# Nanobody substitutions against a Caudoviricetes ssDNA-binding protein

The target is an ssDNA-binding protein from unclassified Caudoviricetes.

Target sequence: MAMPTISGSNATVFGGKDQELKYDVGQYGAYVLFNLGMQKAKKDQYGEWETTAKTTIKAAAYGELAEFIKDNIQHLDKVDFTAEMTGVDLWEGKDGTQANIQVKILTIGAPFRKKEDSGY

Starting nanobody, numbered sequentially along the chain: QVQLVESGGGSVQAGGSLRLSCVASGDISGILVMGWFRQAPGKEREGVAALFPSDGTTYYADSVKGRFTVSLDNAKNTVYLQMNSLKPEDTALYYCAAYKLGSGGPLSLDLEFYWGQGTQVTVSA

All structures and binding changes here come from a computational model assessing predicted interfaces, not from measurement.

## 1. Y99H/L107Y

The Y99H/L107Y mutant outperforms the starting nanobody in silico and becomes the working design. In the binder's CDR3, His99 keeps the tyrosine's contact with target Tyr28 and adds a hydrogen bond to target Tyr62. Binder Tyr107, like the leucine, rests against target Lys17 and pairs with its backbone. The new bond may explain the gain, but neither substitution is tested alone.

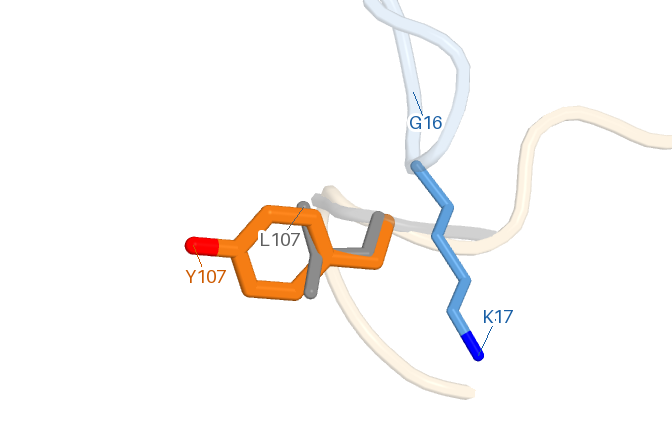
L107Y beside target Gly16 and Lys17, with the old side chain gray, the new one orange and target residues blue. Each close-up shows one of several predicted models, with close polar atoms joined by dashes; the text follows the consensus of the predictions, so the two can differ.

## 2. V33L/L101F

The modelled interface improves with V33L/L101F, and both substitutions join the working design. Binder Leu33, in CDR1, meets target Tyr28 as valine did. In CDR3, Phe101 trades target Leu33 for Ala59 while retaining Lys58, Ala60 and Gln102. A flat ring may suit this strand surface, although the credit cannot be divided.

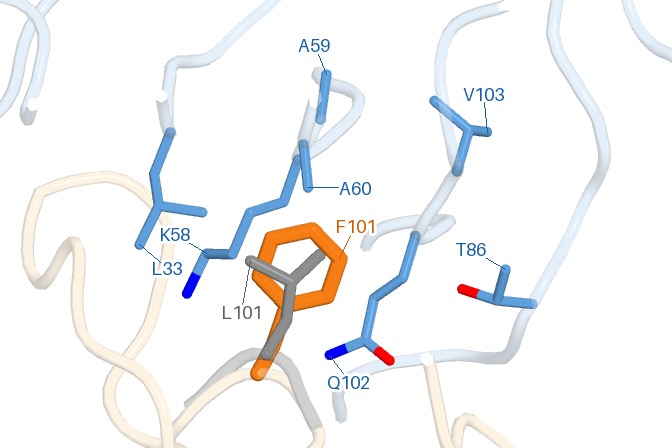
L101F among target Leu33, Lys58, Ala59, Ala60 and Gln102.

## 3. L109D

L109D leaves predicted affinity about unchanged and is not kept. This CDR3 leucine touches target Gly15, Gly16, Lys22, Leu33 and Phe34. Aspartate retains Gly16 and Lys22 and hydrogen-bonds to the target's Lys17 backbone. Binder Ser108 picks up target Phe34, perhaps offsetting losses that include binder Asp110's salt bridge to target Lys22.

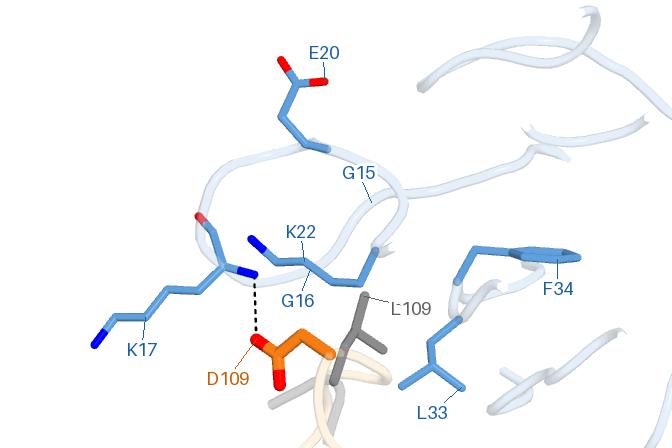
L109D near target Gly16, Lys17, Lys22, Leu33 and Phe34.

## 4. F101L/D110P

F101L/D110P underperforms the working design by a wide margin in silico. Binder Leu101 holds target Gln102 but gives up the ring's packing against Lys58, Ala59 and Ala60. Binder Pro110 cannot form aspartate's salt bridge to target Lys22 and may constrain CDR3. Either substitution could be responsible.

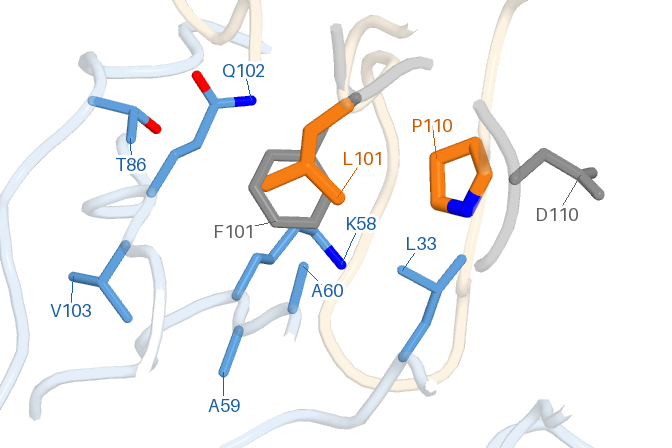
F101L/D110P with target Leu33, Lys58, Ala60 and Gln102.

## 5. F101W/P106D

With F101W/P106D, the modelled interface deteriorates sharply. Binder Trp101 keeps phenylalanine's partners, reaches target Leu33 and hydrogen-bonds to target Thr86. In CDR3, Asp106 stays against target Trp91 but loses proline's backbone bond to target Asn35. Binder Tyr107 also loses its contact with target Gly16 and its bond to Lys17, suggesting a shifted loop.

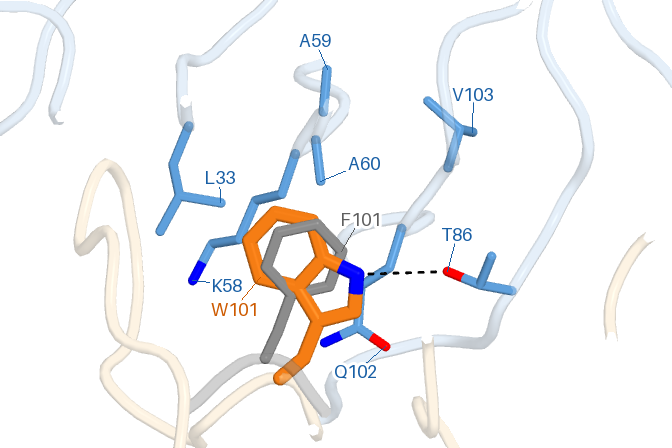
F101W among target Leu33, Lys58, Ala60, Thr86 and Gln102.

## 6. F101K/L111M

F101K/L111M is expected to reduce affinity greatly. Binder Lys101 hydrogen-bonds to the backbones of target Lys58 and Val103 but no longer lies against Lys58 and Ala59. In CDR3, Met111 keeps leucine's contacts with target Tyr31 and Leu33 and adds Tyr62. Confining a charge where a ring sat may be costly, though methionine could contribute.

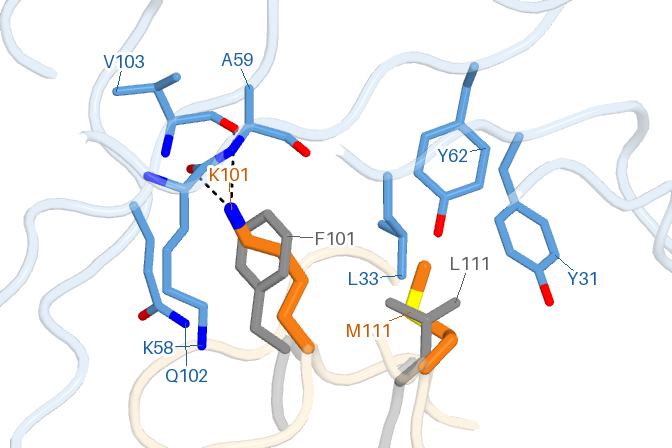
F101K/L111M with target Tyr31, Leu33, Lys58, Tyr62 and Val103.

## 7. G104W/L109F

The G104W/L109F mutant underperforms badly in silico. In the working design, Gly104 grazes target Asp89 and Trp91, while Leu109 nestles beside target Gly15, Gly16 and Phe34. Larger side chains may crowd CDR3, but the model cannot place this mutant reliably, so no contacts support that reading.

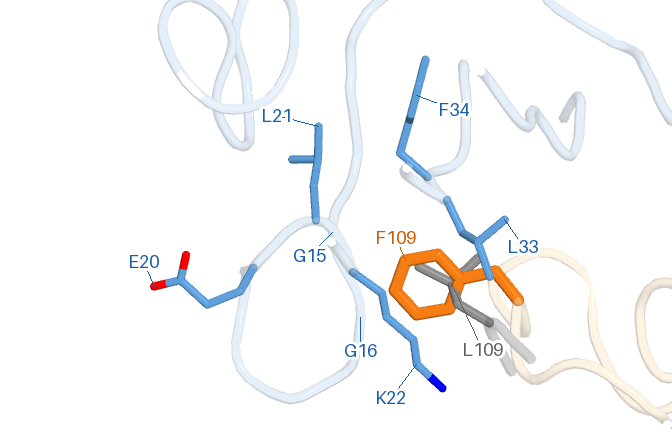
L109F near target Gly15, Gly16, Lys22, Leu33 and Phe34.

## 8. F101W

On its own, F101W is expected to reduce affinity steeply. Tryptophan preserves phenylalanine's contacts and again adds target Leu33 and a bond to Thr86. Binder Tyr107 again loses target Gly16 and the backbone pairing with Lys17. The larger ring probably disturbs how CDR3 sits, so extra local contacts need not help the whole interface.

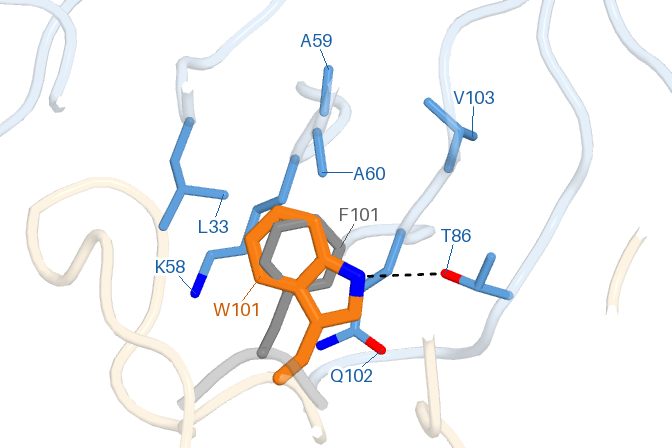
F101W beside target Leu33, Ala59, Ala60 and Thr86.

## 9. F101V/P106H

The modelled interface deteriorates markedly with F101V/P106H. Binder Val101 only brushes target Leu33, Lys58 and Gln102, and seems too short to replace the ring. Binder His106 keeps the backbone bond to target Asn35 but leans on that residue instead of target Trp91. Both packing losses may matter.

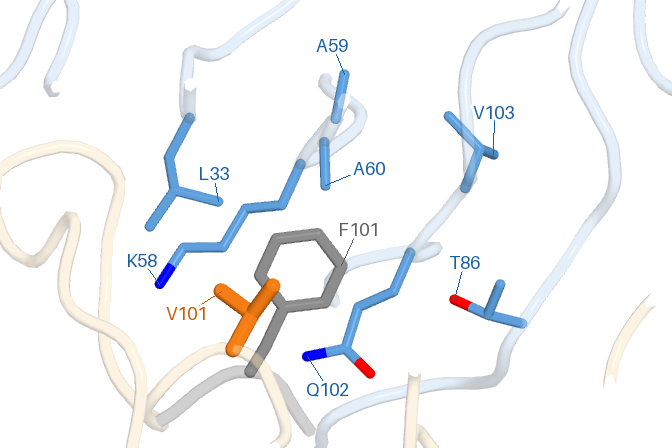
F101V among target Leu33, Lys58, Ala60 and Gln102.

## 10. D55N/P106E

D55N/P106E roughly matches the working design in silico and is not adopted. In CDR2, Asn55 gives up aspartate's salt bridge to target Lys104 but replaces a like-charge encounter with target Glu84 by a hydrogen bond. Binder Glu106 stays against target Trp91 and exchanges the Asn35 bond for a salt bridge to Lys54 and bonds to Thr56 and Lys58. Gains and losses may cancel.

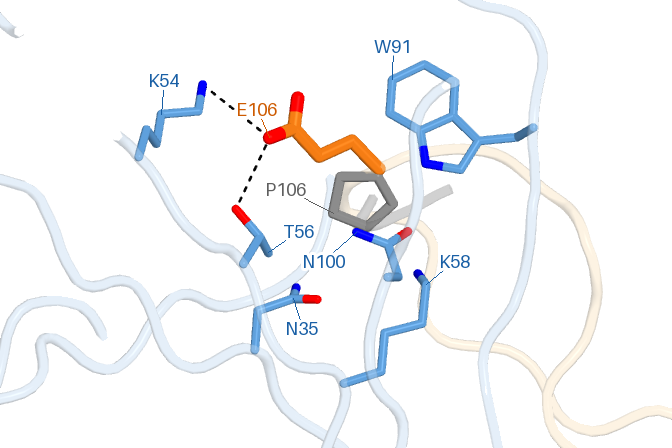
P106E with target Asn35, Lys54, Thr56, Lys58 and Trp91.

## 11. L32I/F101W

A large reduction in affinity is expected from L32I/F101W. In CDR1, Ile32 keeps leucine's contact with target Thr86 and adds Tyr62. Binder Trp101 again bonds to target Thr86, while CDR3 loses backbone bonds to target Asn35 and Lys17. Isoleucine does not rescue the tryptophan.

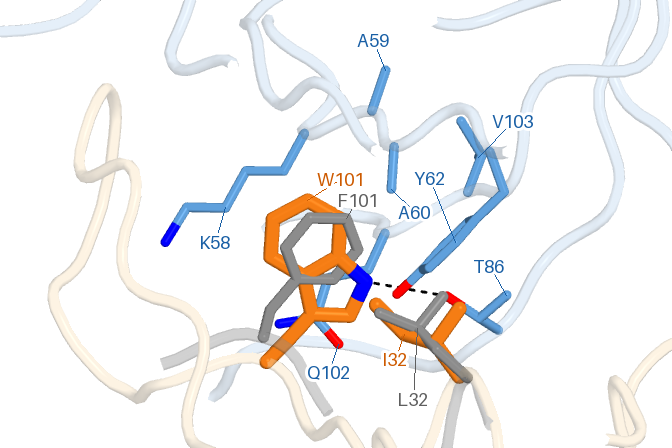
L32I/F101W near target Lys58, Ala60, Tyr62 and Thr86.

## 12. L111Y

L111Y underperforms in silico. Binder Tyr111 retains target Tyr31 and Leu33 and hydrogen-bonds to target Tyr62, but binder His99 loses its own bond to that residue. The new hydroxyl may compete for an existing partner. Binder Asp110's salt bridge to target Lys22 also disappears.

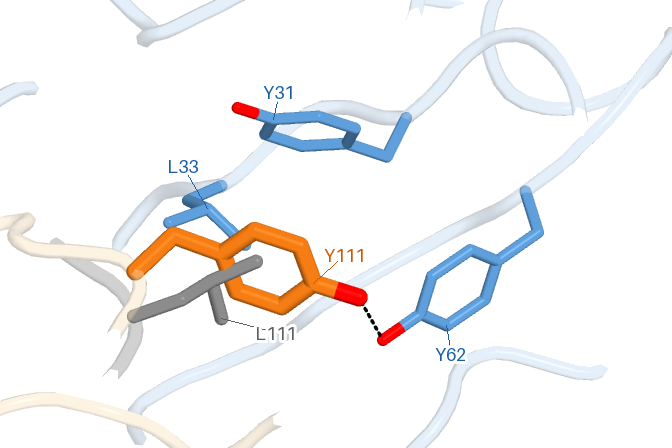
L111Y beside target Tyr31, Leu33 and Tyr62.

## 13. L111F

The modelled interface holds about steady with L111F, so leucine stays. Binder Phe111 adds target Ala60 and Tyr62 to leucine's contacts. The binder's Asp110 salt bridge is lost here too, but its His99 bond survives. This points to the hydroxyl, rather than ring size, as tyrosine's likely drawback.

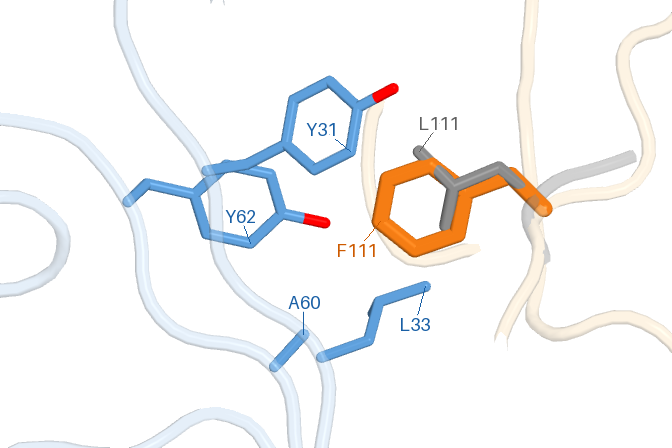
L111F beside target Tyr31, Leu33, Ala60 and Tyr62.

## 14. S103K

S103K is expected to enhance affinity and enters the working design. The CDR3 serine scarcely reaches target Asp89, whereas the longer, positive lysine forms a salt bridge with it, the likely source of the gain. Nearby, binder Gly104 gains a backbone bond to target Lys58, and binder Pro106 meets target Thr56.

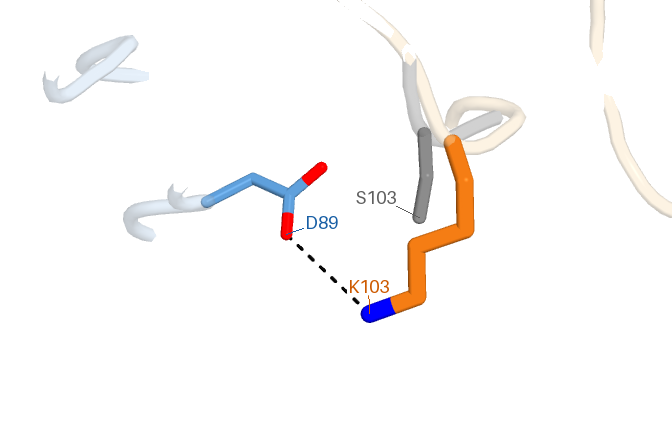
S103K next to target Asp89.

## 15. D55H/L111Y

D55H/L111Y heavily underperforms the updated working design in silico. Histidine removes the binder carboxylate that pairs with target Lys104, and binder Tyr111 is already unfavorable alone in mutant 12. The predicted complex is too uncertain for contacts to explain the result.

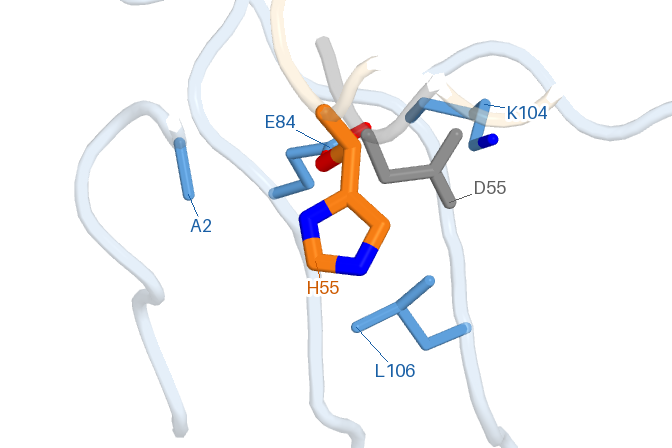
D55H near target Ala2, Glu84, Lys104 and Leu106.

## 16. D55V

With D55V, the modelled interface deteriorates. Valine removes the like charge beside target Glu84 but forfeits the salt bridge to target Lys104, and hardly reaches either residue. Since asparagine is tolerated alongside P106E, this site seems to prefer a small polar group that engages one of the two charges.

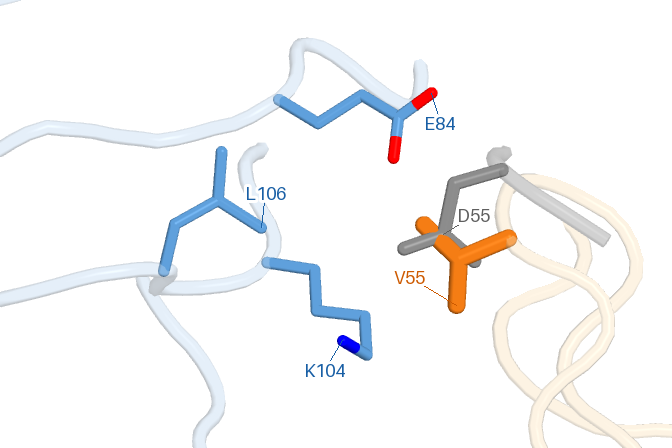
D55V near target Glu84, Lys104 and Leu106.

## 17. L111N

L111N is expected to reduce affinity severely. Binder Asn111 still touches target Tyr31 and Leu33 and even hydrogen-bonds to Tyr31, but CDR3 loses backbone bonds to target Lys17 and Lys58. A polar amide is probably a poor cover for a patch that accepts leucine or phenylalanine.

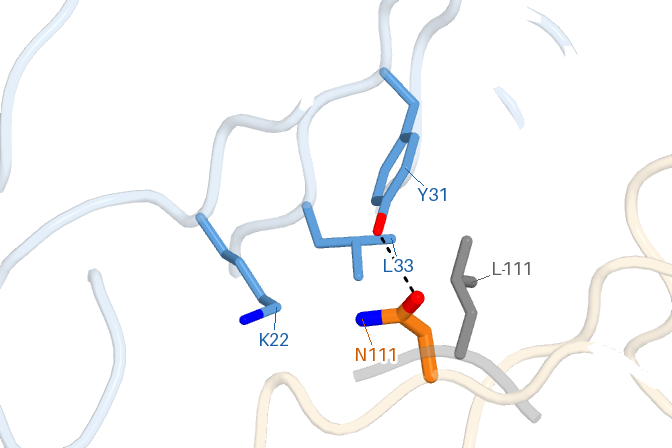
L111N beside target Lys22, Tyr31 and Leu33.

## 18. S54A/F101W

In silico, S54A/F101W underperforms by a large margin. In CDR2, Ala54 loses serine's hydrogen bond to target Glu84 and its backbone pairing with target Met3. Binder Trp101 gains target Leu33 but drops Ala60, and CDR3 loses backbone bonds to target Lys17, Asn35 and Lys58. Tryptophan alone is so unfavorable that alanine's share is unclear.

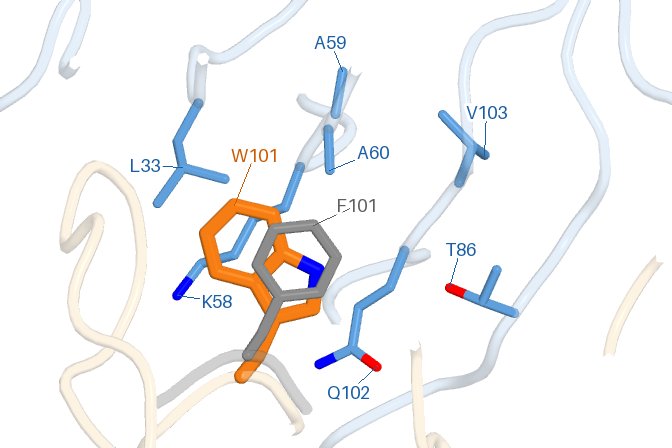
F101W with target Leu33, Lys58, Ala59, Ala60 and Gln102.

## The resulting design

The best design carries V33L/Y99H/L101F/S103K/L107Y. It far outperforms the starting nanobody in silico, and its interface is predicted with confidence.

Final sequence: QVQLVESGGGSVQAGGSLRLSCVASGDISGILLMGWFRQAPGKEREGVAALFPSDGTTYYADSVKGRFTVSLDNAKNTVYLQMNSLKPEDTALYYCAAHKFGKGGPYSLDLEFYWGQGTQVTVSA

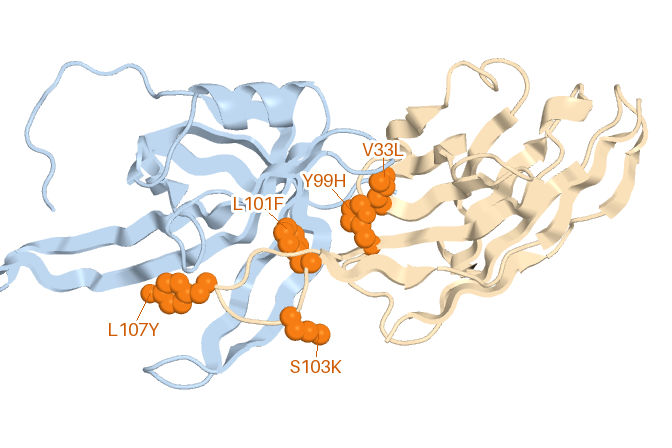
The final complex, with the target pale blue, the binder pale orange and side chains that differ from the start as orange spheres.

## What the target wants from a binder

The predictions favor an interface carried mainly by CDR3. Binder position 101 prefers phenylalanine, lying across target Lys58, Ala59, Ala60 and Gln102. Position 103 benefits from a lysine that reaches target Asp89, and position 111 suits leucine or phenylalanine against target Tyr31 and Leu33. Binder His99 bonds to target Tyr62, while the loop's backbone bonds to target Lys17, Asn35 and Lys58.

Outside CDR3, the favored design places nonpolar side chains at binder positions 33, 37 and 50 around target Tyr28, and small polar ones at 54 and 55 beside target Glu84 and Lys104.

The predictions argue against tryptophan at binder position 101, tyrosine or asparagine at 111, and valine at 55. Leucine, valine and lysine at 101, and added bulk at 104 and 109, also fare poorly, though only paired substitutions test them. In these models, a new hydrogen bond often fails to pay off when existing contacts are lost with it.